User: The target is the gamma subunit of dissimilatory-type sulfite reductase from Lawsonia intracellularis: MAEVIYKGKNFEVDEDGFLLNFENWGPEWVDYVKESEGISEVTDAHRKIIEFLQDYYKKNGIAPMVRIISKNTGYKLKEIYEFFPSGPGKGACRMAGLPKPTGCV

The starting antibody Fv is: VH: QVQLQESGPGLVKPSETLSLTCTVSGGSITGIHPFWTWIRQSPGKGLEWIGHIGFNENTVYNPSLKSRLTISIDTSKTQFSLKLSSVTAADTAIYYCVREHYKDDTAIWGQGTMVTVSS VL: DIQMTQSPSSLSASVGDRVTITCQASQDIDDDLNWYQQKPGKAPKLLIYDATKLQTGVPSRFSGSGSGTDFTFTISSLQPEDIATYFCQHTYTEIKAFGGGTKVEIK

In silico complex, binder last:
């Protein structure tokens, strides 16, 4: 367990850097992950994927498989990697404030 | 431009660890889009995708090999590597390192290196 | 896991013949399929990506078609330099898989 302080806001994270408390998710968390992932700008494509991930997790209690992300957002796997270079788990799920996926990504 | 070259022992004894290195020249290994991939080819199984390492050391392994497999990257040496533990004759193959790139659908292959598992 | 079933395993044809190779995926993979050529003693070379798109520098006699589960690779007029083994590969998931290959020989 660790803490991240970013622009005056405190985030508790697991050993792999995933947000522990979703109530702390917000623009500062997205901005922090953007910088740590080398993403130059958070675009509408990023937001569409993030919103889908959050909605899916809220309804199902687990992160969606990549194929489910692709079918519901219209982005192919290679486009998801273009938007999130660390991939759908370490990149997209982390920015969305979801806990570390355990094999569903 | 970018070239990949496999190196390592050509003969490995059963139960030991197979260890290979891929040296990347004519380009960078620190890019955010490339995947650094291992693929092997054997008479019994044909072409088999082993796994890759990408940005932030994101690794993806073939489930059939995952328990014995480590892929790592050394940016200071411009290299990435394969370690496969507890080898058997079934691991005898030509091993290729490959640079894949989702964004531009390219694949750059090394020449391949033969690894024989035999006592 | 997605299995790729490629047929035939080998074929023999004359120079100038049309050659057709098929690949079947165990589930729908959209158009996320590559075709590789491997000449003896060489690493595989990508010819076709996304089922139908020709890689730069690949002769126009090579083509690919299909989507979903059934895919076809065609050499419109076989040349002597096309002696090789051809492989399909899906890229639909993070775990990649190849077909068993088709060895193409000249009669």
């Amino acid at each position: 367990m660790a803490e991240v302080i970013y622009k005056g806001k405190n985030f508790e994270v697991d050993e792999d850097g995933f947000l522990l408390n979703f109530e702390n998710w917000g623009p500062e968390w997205v901005d922090y992950v953007k910088e740590s992932e080398g993403i130059s700008e958070v675009t509408d494509a990023h937001r569409k994927i993030i919103e889908f991930l959050q909605d899916y997790y809220k309804k199902n209690g687990i992160a969606p498989m990549v194929r489910i992300i692709s079918k519901n957002t219209g982005y192919k796997l290679k486009e998801i990697y273009e938007f999130f270079p660390s991939g759908p788990g370490k990149g997209a799920c982390r920015m969305a404030g979801l806990p570390k996926p355990t094999g569903c990504v | 431009q970018v070239q990949l070259q496999e190196s390592g022992p050509g003969l490995v004894k059963p139960s030991e660890t197979l260890s290979l290195t891929c040296t990347v020249s004519g380009g960078s290994i620190t890019g955010i889009h490339p995947f650094w991939t291992w693929i092997r080819q054997s008479p019994g199984k044909g072409l088999e995708w082993i796994g890759h390492i990408g940005f932030n050391e994101n690794t993806v392994y073939n489930p059939s090999l995952k328990s014995r497999l480590t892929i790592s990257i050394d940016t200071s040496k411009t290299q990435f590597s394969l370690k496969l533990s507890s080898v058997t004759a079934a691991d005898t193959a030509i091993y290729y390192c490959v640079r894949e790139h989702y964004k531009d659908d390219t694949a750059i292959w090394g020449q391949g290196t033969m690894v024989t598992v035999s006592s | 896991d997605i299995q790729m079933t490629q047929s035939p395993s080998s074929l023999s044809a004359s120079v100038g013949d049309r050659v057709t190779i098929t690949c079947q995926a165990s589930q729908d993979i959209d158009d996320d399929l590559n075709w590789y050529q491997q000449k003896p003693g060489k690493a595989p070379k990508l010819l076709i990506y996304d089922a139908t798109k020709l890689q730069t520098g690949v002769p126009s006699r090579f083509s690919g078609s299909g989507s979903g589960t059934d895919f076809t690779f065609t050499i419109s007029s076989l040349q002597p330099e096309d002696i090789a083994t051809y492989f399909c590969q899906h890229t639909y998931t993070e775990i990649k898989a190849f077909g068993g290959g088709t060895k193409v020989e000249i009669k």

Where is the site?

Reply: It spans helical residues, including E37, R67, L77, K78, Y81 and K90, and loop residues such as K76, P85 and S86. Numbering is sequential along each chain; antibody residues carry VH or VL, and the rest are the target's. All structures and binding effects here are computed by a model, not measured.

User: What does VL Q27W do?

Reply: It gives a predicted gain and becomes the running best. In CDR-L1, the glutamine only grazes R67, whereas tryptophan packs against it. A broad aromatic ring is a natural partner for arginine's flat, charged end, which may explain the gain.

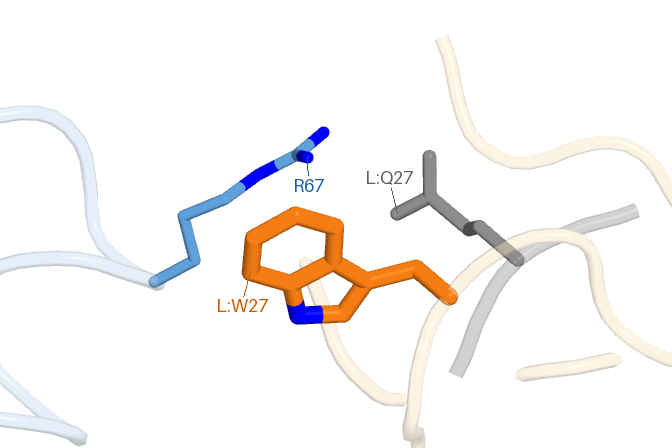
VL Q27W beside R67, with the old side chain gray, the new one orange and target residues blue. These views use one predicted model apiece and draw its polar contacts as dashes; the text counts only contacts that most of the models share.

User: What about VH I32K/Y102F on top of that?

Reply: The pair is more likely to bind, by the model, and is carried forward. In CDR-H1, isoleucine scarcely reaches P85, while lysine packs on P85 and G38 and hydrogen-bonds to the G38 backbone. In CDR-H3, phenylalanine stays against Y81 but gives up tyrosine's hydrogen bonds and K78 contact. Nearby, VH N56 gains a bond to the S36 backbone and VH N58 loses one to Y81. Neither substitution can be credited alone.

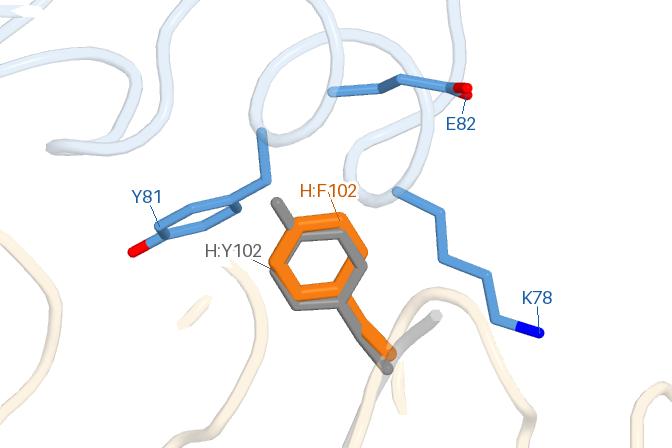
VH Y102F with K78, Y81 and E82.

User: And VH N56R with VL D32W?

Reply: That is a large predicted loss, so the running best stands. In CDR-H2, arginine keeps asparagine's hydrogen bond to the S36 backbone but drops those to S86 and K90. Tryptophan packs on S70, Y75, K76 and L77, at the cost of aspartate's salt bridge to K76. The added packing apparently cannot replace the polar contacts.

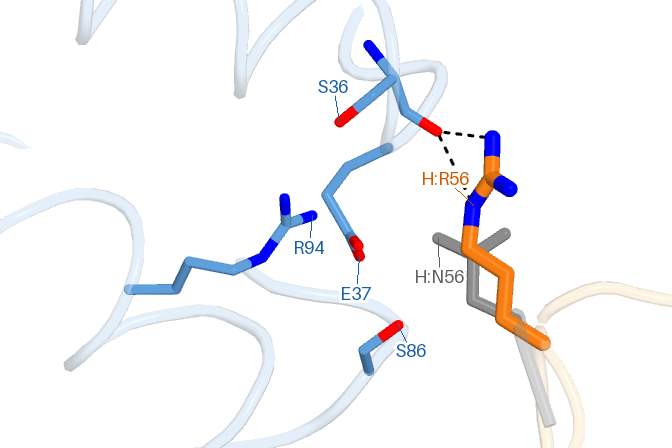
VH N56R with S36, E37, S86 and R94.

User: How does VL Y92F fare?

Reply: The prediction is essentially unchanged, and tyrosine stays. Both rings pack on R67 from CDR-L3, so the hydroxyl seems to add little.

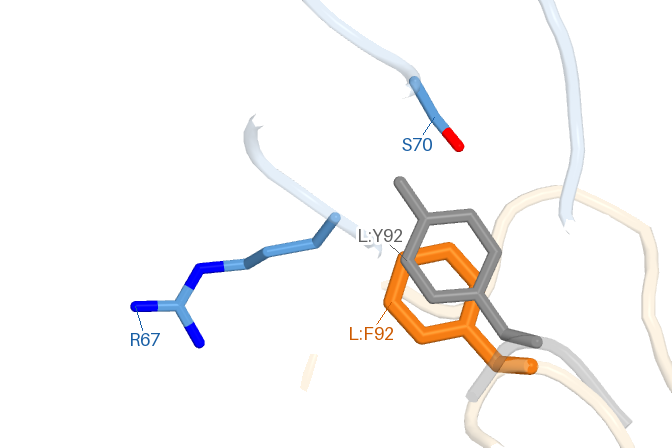
VL Y92F with R67 and S70.

User: What happens with VH N58R and VL D50S/Y92K?

Reply: The variant is far less likely to bind, by the model, and is dropped. It cannot be placed reliably, so its contacts are unknown. The substitutions replace an asparagine bonded to the S86 backbone, an aspartate paired with K78 and a ring against R67. Each makes the antibody more positive near a lysine or arginine, a plausible shared cause.

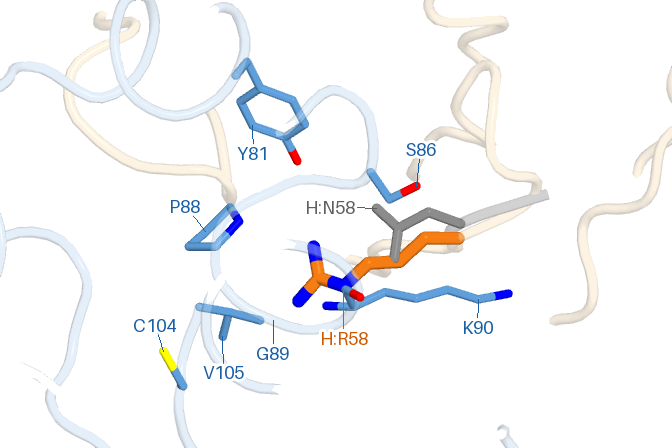
VH N58R laid onto the earlier design's pose, with Y81, S86, P88 and K90.

User: What does VH N56L do?

Reply: It brings a predicted loss and is not kept. Leucine packs on E37 and retains the main-chain hydrogen bond to K90, but its side chain cannot bond to S36 or S86. Since the two residues are similar in size, the missing amide probably matters.

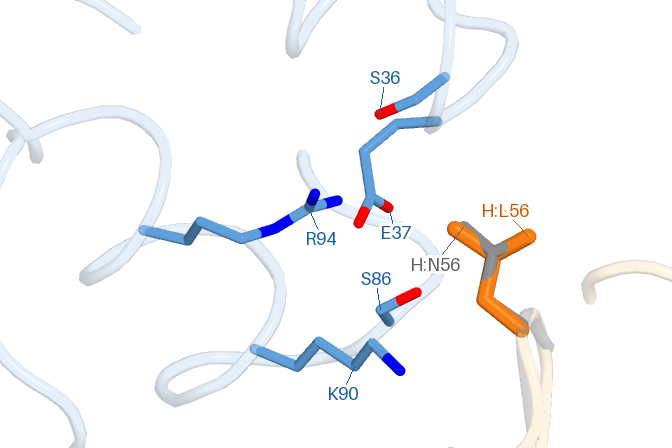
VH N56L with S36, E37, S86, K90 and R94.

User: And VH K32R/N56L together?

Reply: This too is less likely to bind than the running best, by the model, and is set aside. Arginine reproduces lysine's contacts with G38 and P85. Leucine packs on E37 and K90, again without the bonds to S36 and S86, and the salt bridge from VL D50 to K78 disappears. Arginine shows no sign of rescuing the leucine.

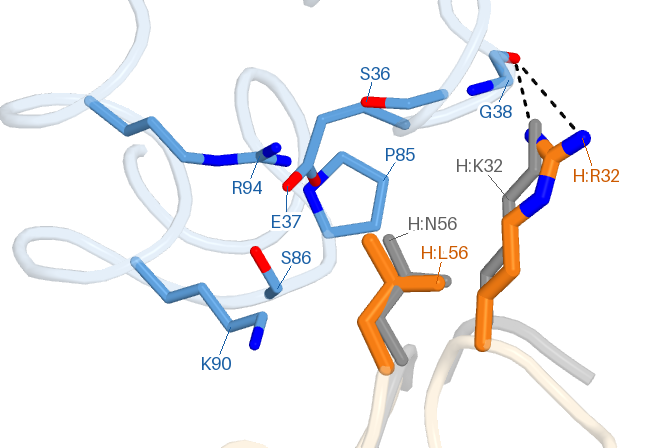
VH K32R/N56L with S36, E37, G38, P85, S86 and K90.

User: What about VH F35L/N58S with VL T91Y?

Reply: A predicted gain makes this the new running best. Leucine in CDR-H1 still packs on Y81, and serine keeps the S86 backbone bond and the packing on S86 and K90. Tyrosine in CDR-L3, like threonine, only brushes L77. The new contacts arise elsewhere: VH H52 hydrogen-bonds to Y81, and VL D30 and VL D32 pack on K76. The smaller VH side chains may let the antibody settle differently, but this step cannot apportion the credit.

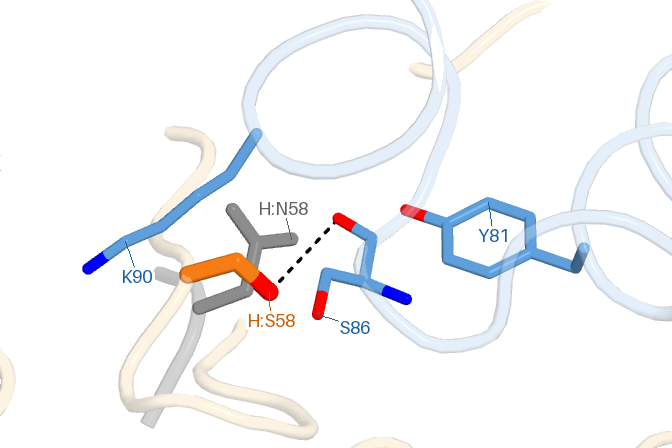
VH N58S with Y81, S86 and K90.

User: How does VL Y92M compare?

Reply: It is about level in the model, so the running best is unchanged. Tyrosine now packs on both R67 and K76, and methionine keeps only R67. A flexible nonpolar chain apparently serves as well as a ring here.

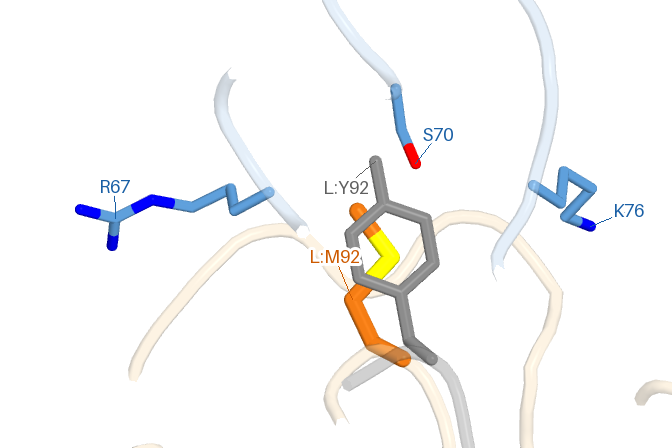
VL Y92M with R67, S70 and K76.

User: What follows from VH H52L with VL E94M?

Reply: A large predicted loss follows, and the pair is discarded. Histidine in CDR-H2 and glutamate in CDR-L3 each hydrogen-bond to Y81, and the glutamate also packs on L77, Y81, P88 and V105. The variant has no dependable pose, but neither replacement is a good hydrogen-bond partner, so Y81 may be left unsatisfied.

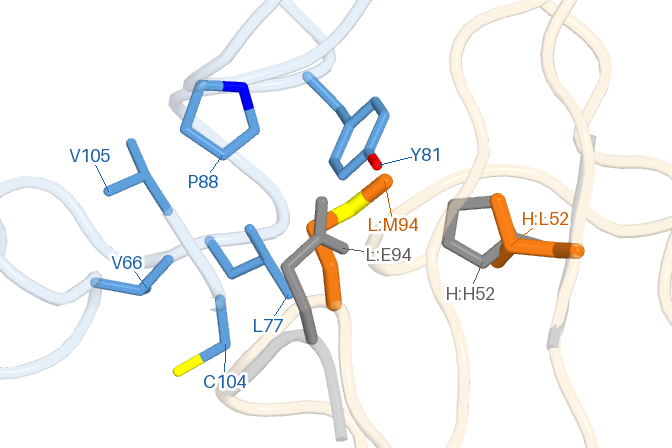
VH H52L and VL E94M laid onto the earlier design's pose, with L77, Y81, P88 and V105.

User: And VH N56Y?

Reply: By the model it is less likely to bind, so asparagine remains. Tyrosine packs on K90 and R94 and keeps the main-chain bond to K90, while VH F102 picks up L77. However, asparagine's bonds to S36, E37 and S86 all go. Together with the leucine and arginine variants, this suggests a need for a short polar group that bonds in several directions.

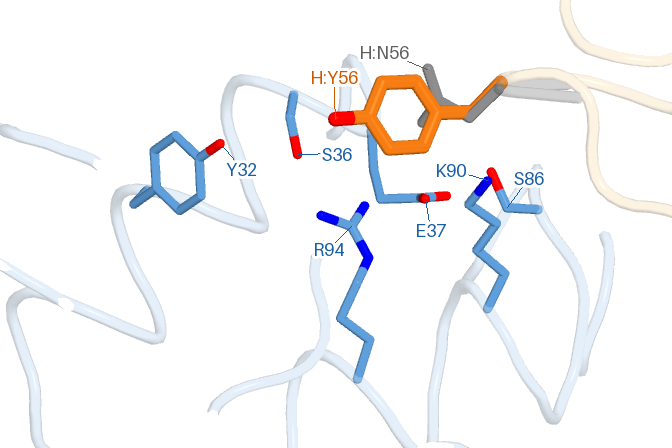
VH N56Y with S36, E37, S86, K90 and R94.

User: What about VH L35F with VL W27Q/Y92F?

Reply: The predicted loss is large, and none is kept. VH F35 still packs on Y81, but VL Q27 has no lasting contact, and VL F92 leaves R67 and K76, only skimming L77. The bonds from VH H52 to Y81 and VH S58 to S86 also vanish, as does VL D30's packing on K76. VL Y92F is neutral in an earlier step, so suspicion falls on the two reversions, or on removing tryptophan and tyrosine from R67 at once.

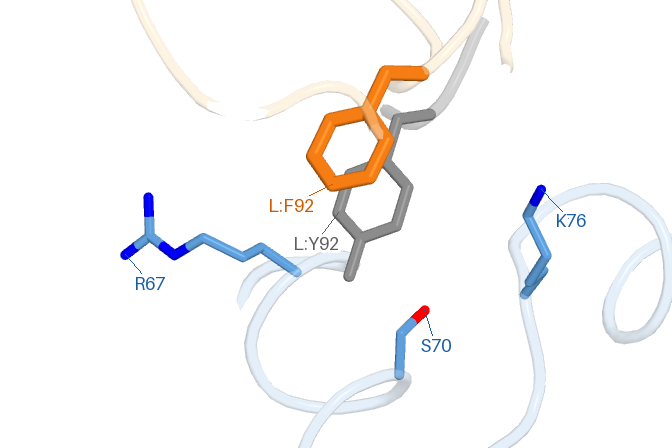
VL Y92F with R67, S70 and K76.

User: How does VH F102L with VL E94L fare?

Reply: It is much less likely to bind, by the model, and is not adopted. VH L102 keeps Y81 but loses phenylalanine's packing on K78. VL L94 keeps all of glutamate's packing and adds V66, yet cannot hydrogen-bond to Y81. Nonpolar contact seems insufficient there, though the lost ring may share the blame.

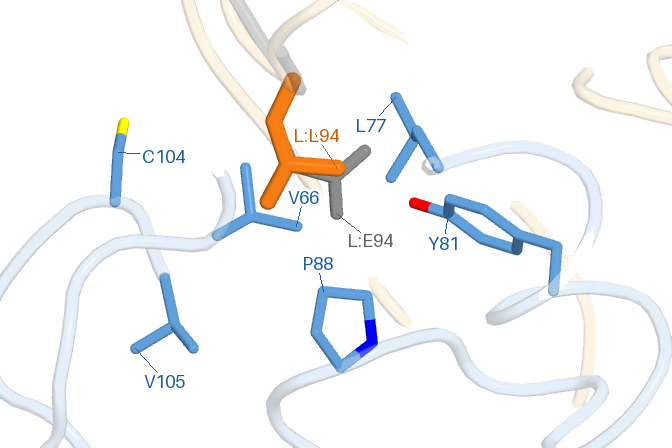
VL E94L with V66, L77, Y81, P88 and V105.

User: What does VL E94N do alone?

Reply: It causes a large predicted loss, so glutamate stays. The model finds no trustworthy arrangement in which to inspect contacts. Asparagine is polar but shorter and neutral, while methionine and leucine also lack a carboxylate. I infer that this position needs glutamate's reach, its charge or both.

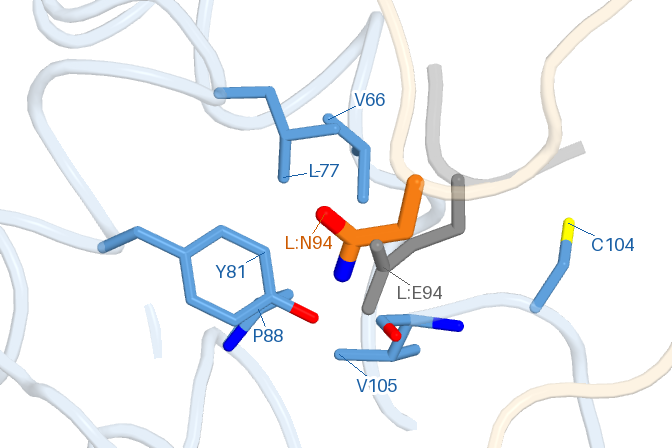
VL E94N laid onto the earlier design's pose, with L77, Y81, P88 and V105.

User: And VH F55W?

Reply: There is no appreciable predicted change, and phenylalanine is retained. In CDR-H2, both rings pack on E37 and P85, with a main-chain bond to S86. Tryptophan adds packing on S86 and a hydrogen bond to the E37 backbone. The contacts do not explain why this brings no gain.

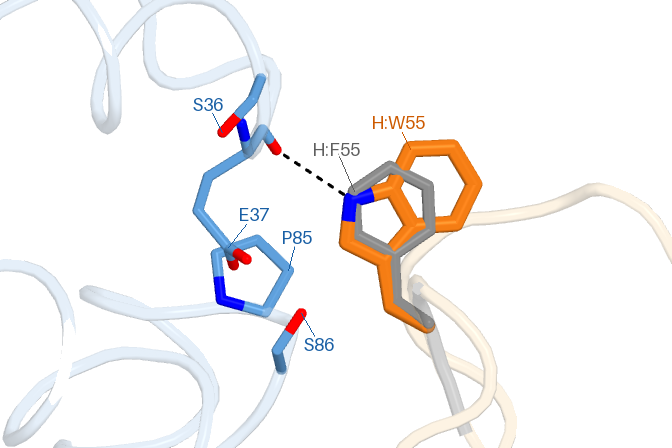
VH F55W with S36, E37, P85 and S86.

User: What about VH D105E with VL D31S/T93R?

Reply: The model gives a large loss and no reliable pose, leaving the running best in place. VH D105 in CDR-H3 forms a salt bridge with K78, and VL D31 one with K76; the substitutions lengthen the first acid and remove the second. Arginine replaces a threonine lying lightly against V66, R67 and L77. Repulsion, crowding or disrupted salt bridges could each contribute.

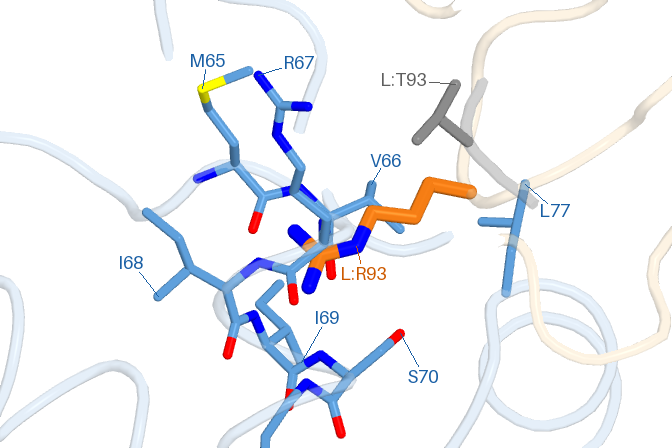
VL T93R laid onto the earlier design's pose, with V66, R67, S70 and L77.

User: Which design is best overall?

Reply: The one carrying VH I32K/F35L/N58S/Y102F and VL Q27W/T91Y. It shows a large predicted gain over the start, with a confidently modelled interface: VH: QVQLQESGPGLVKPSETLSLTCTVSGGSITGKHPLWTWIRQSPGKGLEWIGHIGFNESTVYNPSLKSRLTISIDTSKTQFSLKLSSVTAADTAIYYCVREHFKDDTAIWGQGTMVTVSS VL: DIQMTQSPSSLSASVGDRVTITCQASWDIDDDLNWYQQKPGKAPKLLIYDATKLQTGVPSRFSGSGSGTDFTFTISSLQPEDIATYFCQHYYTEIKAFGGGTKVEIK

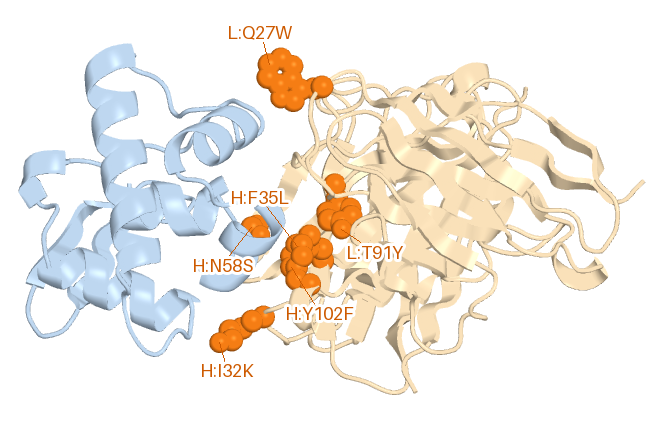
The whole final complex, with the target pale blue, the antibody pale orange and side chains that differ from the start as orange spheres.

User: So what does this target want from a binder?

Reply: The predictions favor polar partners for Y81, namely VL E94 and VH H52, with VH L35 and VH F102 packing against it. They favor a compact amide at VH 56, bonding to S36, E37 and S86, and tryptophan at VL 27 against R67. The single substitutions give the clearest support to VL E94, VH N56 and VL W27.

On evidence from combined changes, they also favor aspartates at VL 30, 31 and 32 for K76 and at VL 50 and VH 105 for K78, lysine at VH 32 reaching G38, and serine at VH 58 beside S86. VL 92 tolerates phenylalanine or methionine as single changes, and VH 55 accepts tryptophan.

They argue against trading the hydrogen bonds at VH 56 or VL 94 for extra packing, and against removing acids or adding positive charge near R67, K76, K78 and K90.